The target is the GmrSD restriction endonucleases N-terminal domain-containing protein from Nekkelsvirus.

Target sequence: MKTITELRTKLNFHPQEINSQIKYFSEKCIIDYDVYLKTKGINLQRDFVWNIHQKRELIWSMLMNRKIPRMAMMNVILKGDSVDGVYQVIDGKQRLSTMIDFYRRAFTLLIDGKEYYFNDLPIDYQRVISGYQFSYYLANEEYNKPFSDEDKINWFMYINFAGTEQDKKHFDKLKK

Starting minibinder sequence: MDNEKEIRKLLKLLIKELQKHQSSKIDDKELEEFMEILKKLFKLIDEANGDVDDKIEEILAVIIKNIERL

Predicted complex (target, then binder):
Amino acid sequence: MKTITELRTKLNFHPQEINSQIKYFSEKCIIDYDVYLKTKGINLQRDFVWNIHQKRELIWSMLMNRKIPRMAMMNVILKGDSVDGVYQVIDGKQRLSTMIDFYRRAFTLLIDGKEYYFNDLPIDYQRVISGYQFSYYLANEEYNKPFSDEDKINWFMYINFAGTEQDKKHFDKLKK
Amino acid sequence: MDNEKEIRKLLKLLIKELQKHQSSKIDDKELEEFMEILKKLFKLIDEANGDVDDKIEEILAVIIKNIERL
């Protein structure tokens, strides 16, 4: 029988929790939403795209100042510059792309039967969106230890397994 | 050997240009310069006959995915 340590996925790195604002992230960061795993010939995250109603629900969560579940990103470096602003999304691509896309006027909210792009909204709405602080875990490559496809897979599986189990455990506690 | 050093230099230039134009429009001259750098980069990678760091290819793929915004 395997020990718990032998059963668990191990990470060879220590992600940090970071908060960022949508305006800054959208304007300064290059984002790889569809991380490709060359050794596997597939993308890390499934090719699943939210419909417009799901996207609008996220934007409303931002407006209501609700906490959006943390995402996970790897800051990709080119030897000697970890702040090059290139990020690979390990978990949460629909959440991040939806927030960024709305800020960039890619889709509308529906309010009382009318459609509003970001810049059509009242200024207090715009300020909430642009200044919205979202959380993510950030892993940085070390100079001589780039992240492998296995590192990315392990982190994705660590997050999804732990998140599913944590949500289940939390829900059970609330029912007691 | 010196090719990899030049490849890394050109990648950083492309990344900075992409960052610059996330919030401002690229003009035709700037786009031509961007594409010329990209062409030089492809030539250097081809001359290396696939003997480049996997990280370089990974970053290049991200750059290509982001070209659509230019």

Every structure and binding outcome here is a computed prediction, and nothing has been measured.

## Round 1: Lys12 and Lys55

On the binder's first helix, Lys12 forms a salt bridge with target Asp81; on its third, Lys55 pairs with target Glu141 near Lys152. Should we expect Lys12→Arg with Lys55→Leu to boost binding?

No, expect a steep decline from the starting design, our reference. No reliable complex emerges. Leucine cannot pair with Glu141, which may matter, but either substitution could be responsible.

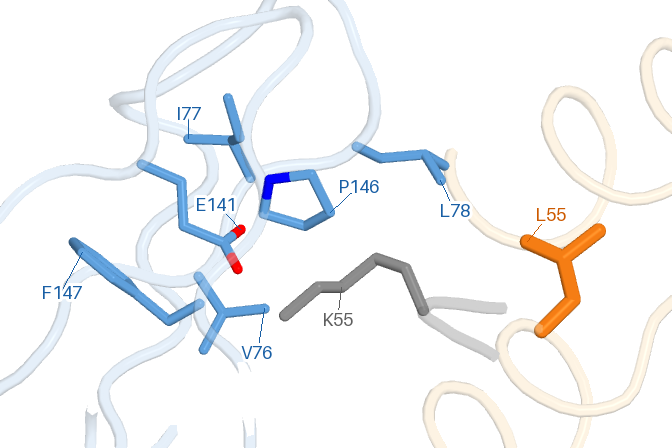
Lys55→Leu, laid onto the earlier pose near target Val76 and Glu141, with the old side chain gray, the new one orange and target residues blue. Dashes in these pictures mark polar contacts in a single prediction; the text counts only contacts that most of the models share.

## Round 2: Glu57

Glu57, on the binder's third helix, pairs with target Lys38. What does Glu57→Asp do to recognition?

Predicted recognition suffers badly, and the binder's placement becomes uncertain. Aspartate keeps the charge but is shorter and less comfortable in a helix, so reach or helix stability may be the trouble.

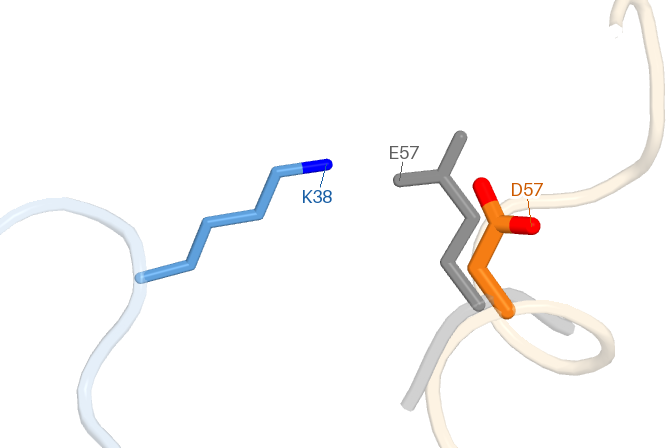
Glu57→Asp beside target Lys38.

## Round 3: Gln19

The binder's first-helix Gln19 rests against target Ile30 and hydrogen-bonds to the backbone of Asp84. Does the Gln19→Lys variant bind less well than the reference?

Yes, it is predicted to bind less well, with no dependable pose. Perhaps lysine replaces the amide's hydrogen bond poorly in this setting.

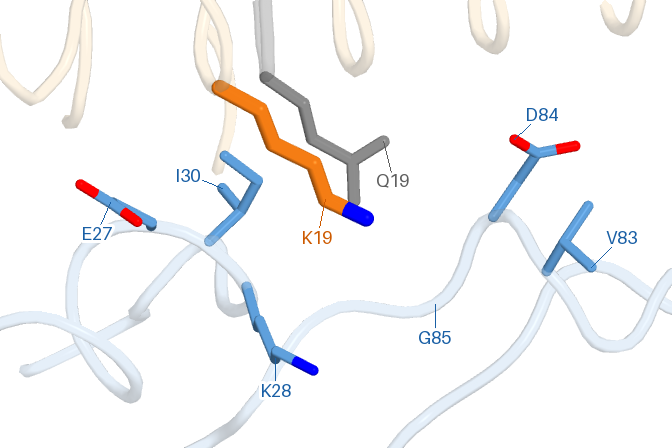
Gln19→Lys among target Lys28, Ile30 and Asp84.

## Round 4: Ile15

One turn earlier, binder Ile15 lies against target Ile30 and Val86. How does Ile15→Met stack up against the reference?

It comes out ahead in predicted binding and becomes the reference. Met15 touches target Ile30 and Gly85, and its flexible, unbranched chain may settle more easily there. Binder Gln22 and Ser23 gain hydrogen bonds, while Gln19 loses its bond to target Asp84. Binder Glu57 also loses its salt bridge, which therefore seems dispensable.

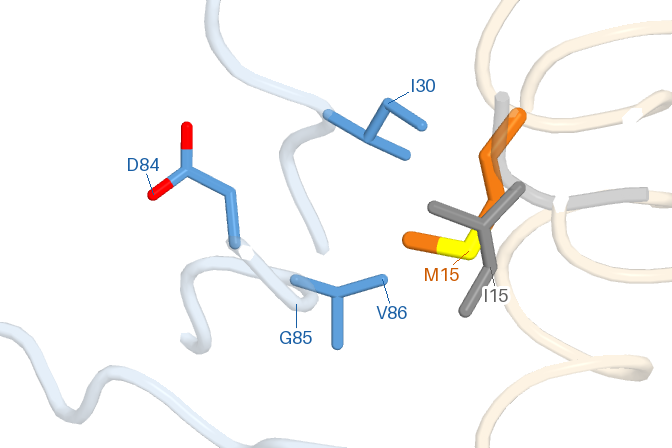
Ile15→Met beside target Ile30, Gly85 and Val86.

## Round 5: Gln19 and Ile59

Binder Gln19 now touches target Lys28 and Ile30, while third-helix Ile59 meets target Ile77, Leu78 and Val86. Where should Gln19→Lys with Ile59→Phe rank?

About level in predicted binding, so the reference stays. Lys19 pairs with target Asp84, and Phe59 additionally reaches target Val76 and Gly85. Binder Gln22 and Ser23 lose hydrogen bonds, possibly offsetting those gains.

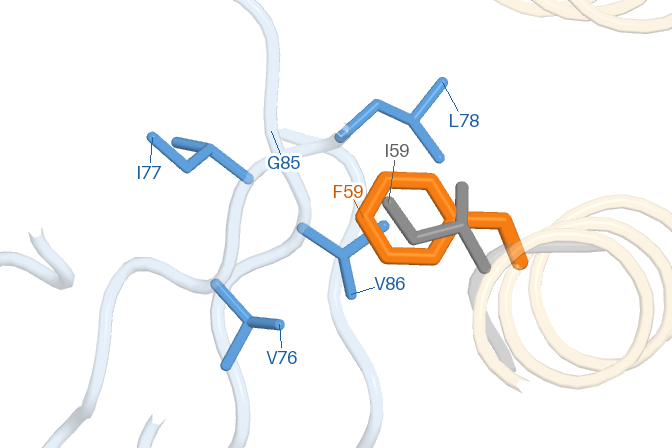
Ile59→Phe against target Val76, Leu78 and Val86.

## Round 6: Leu18 and Ile59

The binder's first-helix Leu18 leans on target Ile30, and its Ile59 covers the patch around target Leu78. Should we expect a boost from Leu18→Ile with Ile59→Arg?

No, expect much weaker binding, with no convincing complex. Burying arginine's charge among hydrophobic residues is a plausible cause, though the altered branching at position 18 may contribute.

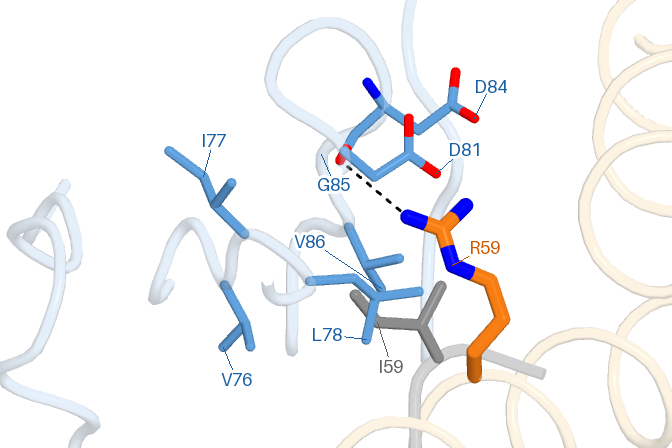
Ile59→Arg near target Leu78, Asp81 and Val86.

## Round 7: Gln22 and Lys55

The binder's first-helix Gln22 hydrogen-bonds to the target backbone at Ser26 and Cys29. Binder Lys55 touches target Val76 and Ile77 and pairs with Glu141. How do Gln22→Met and Lys55→Tyr affect recognition?

Modelled recognition suffers greatly, and the pose is unresolved. Methionine lacks the amide and tyrosine the charge, so two polar anchors may disappear together.

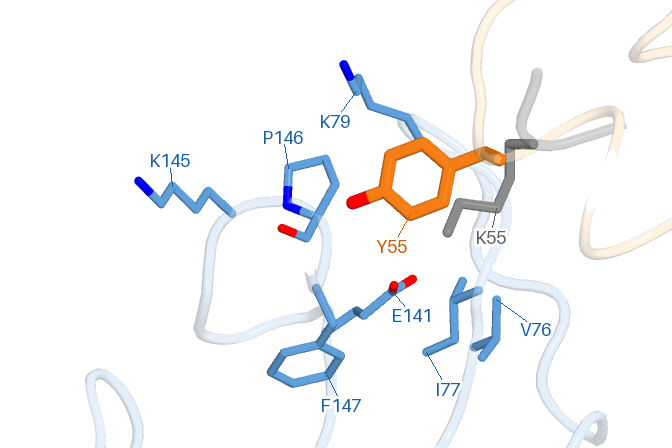
Lys55→Tyr near target Val76, Ile77 and Glu141.

## Round 8: Met15 and Lys65

Binder Met15 meets target Ile30 and Gly85; third-helix Lys65 pairs with target Asp32 and bonds to the Asp34 backbone. Does Met15→Phe with Lys65→Ala bind less well than the reference?

Yes, far less well by prediction, and without a trustworthy pose. The rigid ring may crowd its site, alanine may give up useful polar contacts, or both.

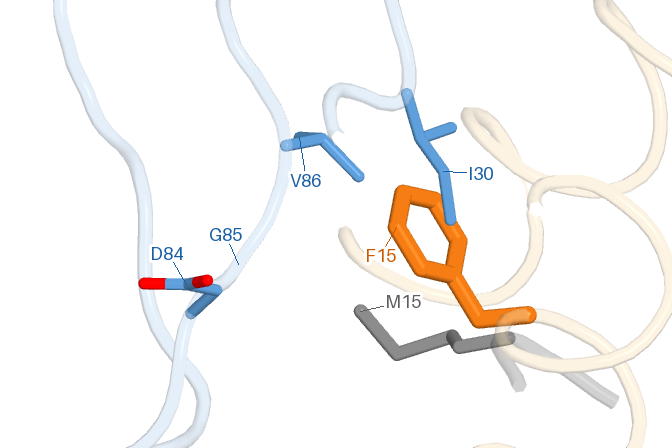
Met15→Phe, laid onto the earlier pose beside target Ile30 and Gly85.

## Round 9: Ser24 and Glu58

Ser24, in a binder loop, grazes target Arg105. Third-helix Glu58 bonds to target Gln88 and pairs with Lys152. How does Ser24→Ala with Glu58→Arg stack up?

Far behind the reference in predicted binding. Ala24 makes no lasting contact, and Arg58 pairs with target Glu141 but sits near the positive Lys152. That repulsion, or the hydrogen bonds lost by binder Ser23, may outweigh the new salt bridge.

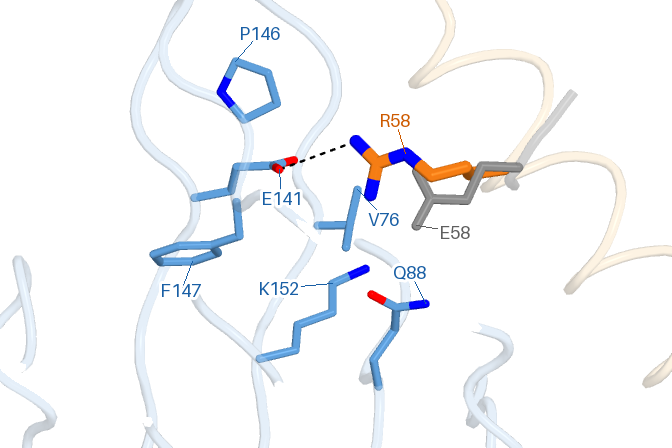
Glu58→Arg among target Gln88, Glu141 and Lys152.

## Round 10: Leu11

Leu11, on the binder's first helix, sits against target Leu78. How should Leu11→Phe be ranked?

Far below the reference in computed binding, with no clear docking position. Both side chains are hydrophobic, so the ring's size or shape is the likely problem.

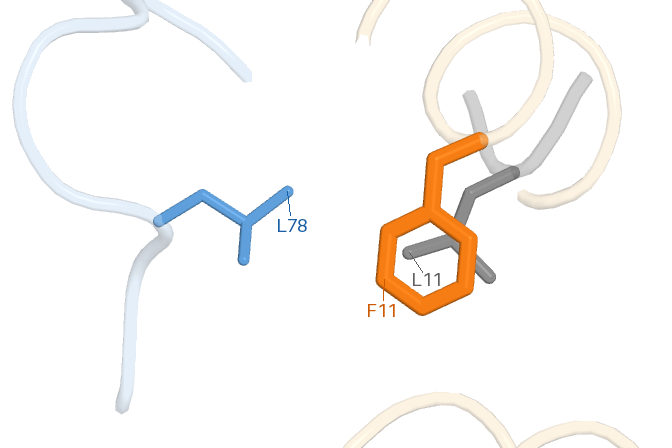
Leu11→Phe beside target Leu78.

## Round 11: Ser23 and Glu58

Ser23, ending the binder's first helix, hydrogen-bonds to target Ser26, Arg104 and Arg105. Binder Glu58 engages target Gln88 and Lys152. Should we expect Ser23→Ala with Glu58→Met to boost binding?

Yes, a boost is predicted, and both substitutions enter the reference. Ala23 nestles against target Glu27, and Met58 against target Val86. Nonpolar packing and alanine's liking for helices may repay the lost polar bonds, though we cannot credit either change alone.

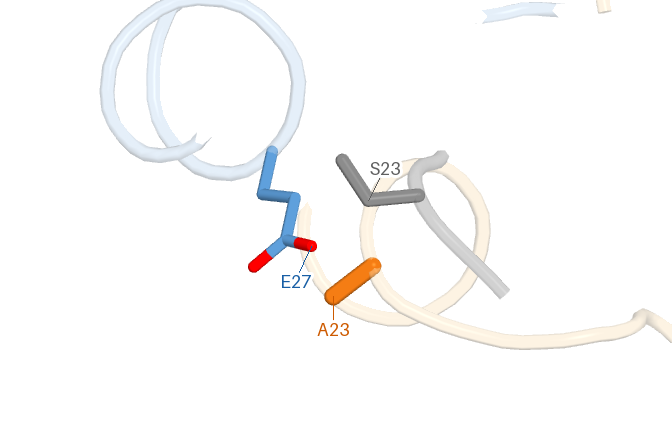
Ser23→Ala beside target Glu27, with the old binder laid onto the new pose.

## Round 12: Val62

The binder's third-helix Val62 touches target Asp32 and Val86. What is the effect of Val62→Ile on recognition?

Recognition is predicted to suffer. Ile62 keeps the same partners, so its own contacts do not explain the decline. Binder Asp54 and Leu70 lose packing elsewhere, suggesting that the added bulk nudges the helix.

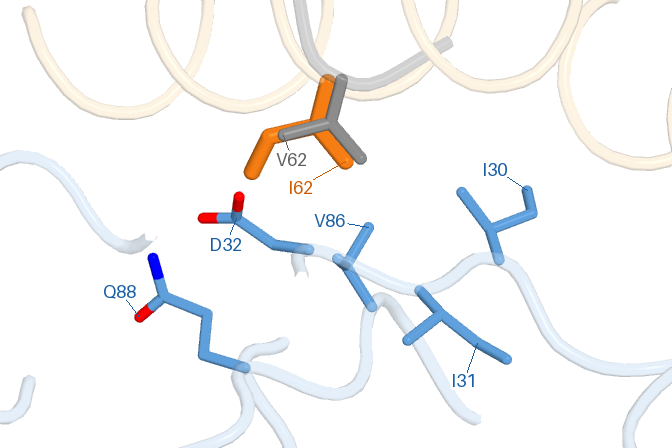
Val62→Ile near target Asp32 and Val86.

## Round 13: Gln19 and Lys55

Binder Gln19 bonds to the target's Lys28 backbone and touches Ile30; binder Lys55 engages target Val76, Ile77 and Glu141. Does Gln19→Lys with Lys55→Arg bind less well?

No, about as well by prediction, and the reference stands. Arg55 reproduces lysine's contacts, probably because it too is long and positive. Lys19 loses the hydrogen bond but lies against target Lys28 and Ile30.

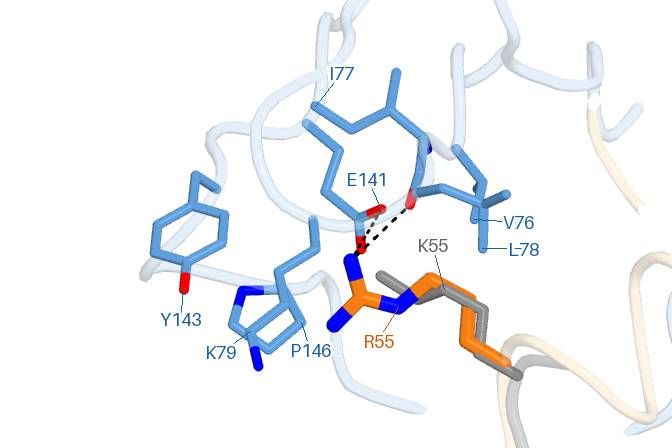
Lys55→Arg beside target Val76, Ile77 and Glu141.

## Round 14: Gln22 and Arg69

Binder Gln22 bonds to the target backbone at Ser26, Glu27 and Cys29. Third-helix Arg69 rests on target Tyr33 and pairs with Asp101. How does Gln22→Glu with Arg69→Glu compare with the reference?

It falls far behind in modelled binding, with no credible pose. Glutamate's side chain cannot donate glutamine's hydrogen bonds, and the new charges may be repelled by target Glu27 and Asp101.

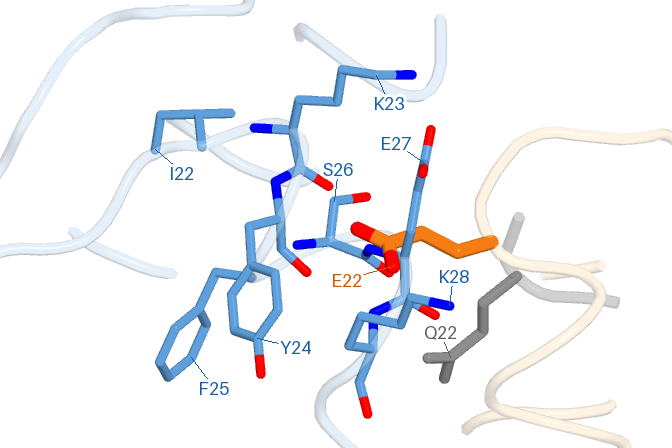
Gln22→Glu, laid onto the earlier pose near target Ser26, Glu27 and Lys28.

## Round 15: Ala23 and Asn66

Binder Ala23 touches target Glu27, while third-helix Asn66 meets target Ile30 and bonds to the Ile31 backbone. Where does Ala23→Leu with Asn66→Ile rank?

Far below the reference in predicted binding; the binder cannot be placed reliably. Leucine may be too large, or isoleucine may leave the target backbone without its partner.

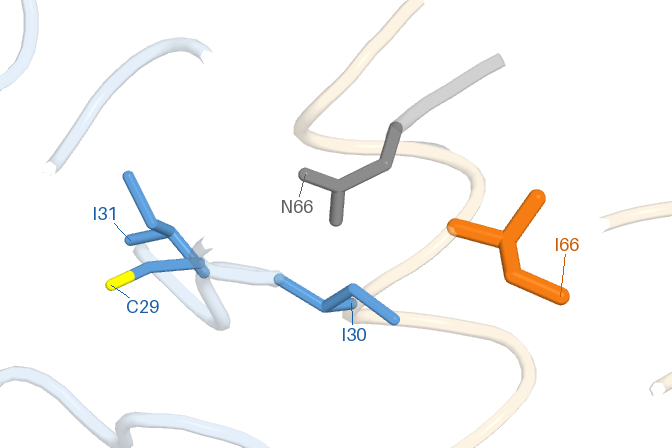
Asn66→Ile, laid onto the earlier pose beside target Ile30 and Ile31.

## Round 16: Arg8 and Leu70

The binder's first-helix Arg8 lies along target Lys79, and its terminal Leu70 along target Arg104. Should Arg8→Met with Leu70→Val boost binding?

No, expect little change, and the reference stays. Met8 adds contact with target Leu78, while Val70 only brushes Arg104. The effects may cancel, or both may be small.

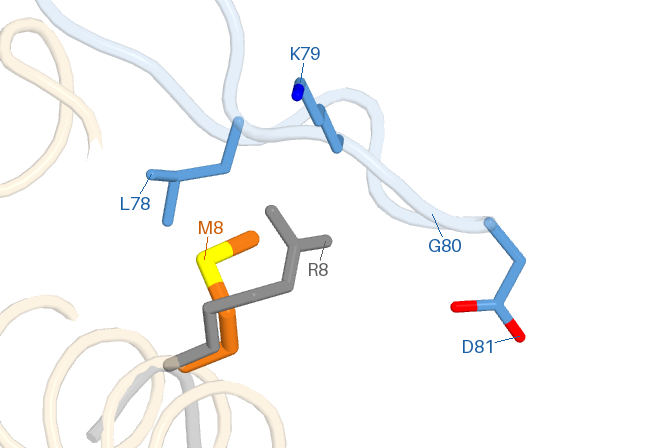
Arg8→Met beside target Leu78 and Lys79.

## Round 17: Glu17 and Ile59

The binder's first-helix Glu17 has no steady partner on the target, while its Ile59 touches target Leu78 and Val86. What do Glu17→Leu and Ile59→Phe do to recognition?

Predicted recognition improves, and this becomes the reference. Phe59 spreads across target Val76, Ile77, Leu78, Gly85 and Val86, while Leu17 stays off the interface and binder Lys12 loses its salt bridge. Broader packing is a tempting explanation, but Phe59 came in a level variant in round 5, and Leu17 could help indirectly.

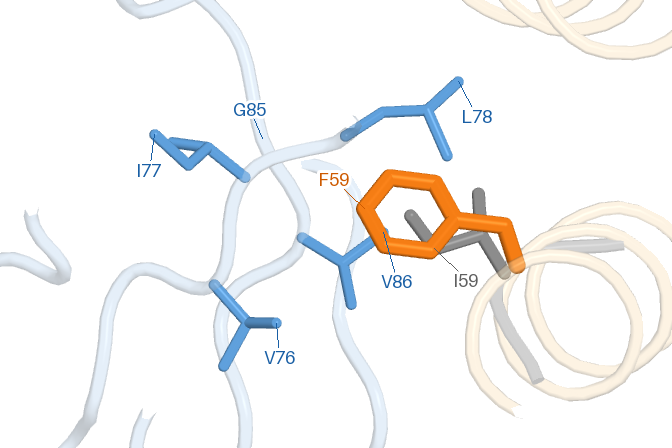
Ile59→Phe among target Val76, Ile77, Leu78, Gly85 and Val86.

## Round 18: Gln22 and Leu70

Binder Gln22 still holds the target backbone at Ser26, Glu27 and Cys29, and binder Leu70 touches target Arg104. Does Gln22→Arg with Leu70→Arg bind less well than the reference?

Yes, it is predicted to bind far less well. Arg22 loses those hydrogen bonds and presses against target Glu27 and Arg104, while Arg70 merely skims target Arg104 and Arg105. Lost bonds and like-charge repulsion are plausible causes.

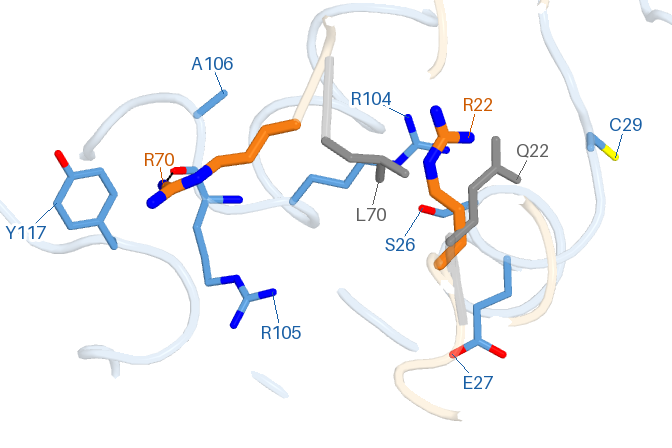
Gln22→Arg and Leu70→Arg near target Glu27, Arg104 and Arg105.

## What the target wants

The best design comes from round 17 and carries Ile15→Met, Glu17→Leu, Ser23→Ala, Glu58→Met and Ile59→Phe. It is predicted to bind far better than the start, with a confidently modelled interface.

Final sequence: MDNEKEIRKLLKLLMKLLQKHQASKIDDKELEEFMEILKKLFKLIDEANGDVDDKIEMFLAVIIKNIERL

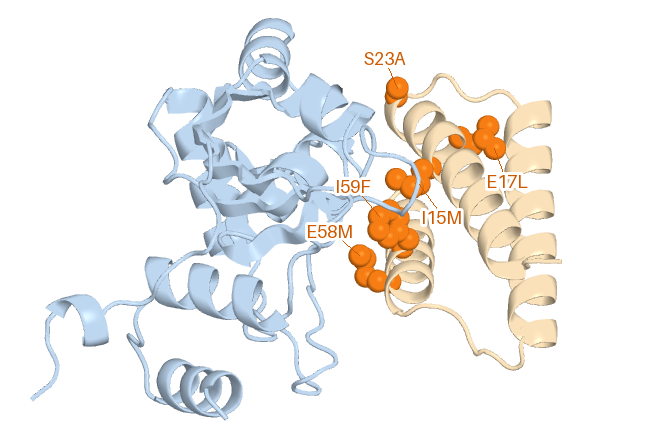
The final complex, with the target pale blue, the binder pale orange and side chains that differ from the start as orange spheres.

The predictions favor a closely fitted hydrophobic face over target Ile30, Leu78 and Val86, built from binder Leu11, Met15, Leu18, Phe59 and Val62. Only Met15 shows its benefit in isolation; Phe59, Ala23 and Met58 arrive in paired substitutions. Extra bulk is disfavored at positions 11 and 62.

Around that face, they favor keeping the binder's amides at 22 and 66 to bond with the target backbone, and long positive side chains at 55 and 69 to meet target Glu141 and Asp101, though this evidence also comes from pairs. Glutamine is the safer choice at 19, where lysine does worse alone and is level only in combinations. They suggest avoiding charge at binder positions 22 and 59, and positive side chains beside target Arg104 or Lys152.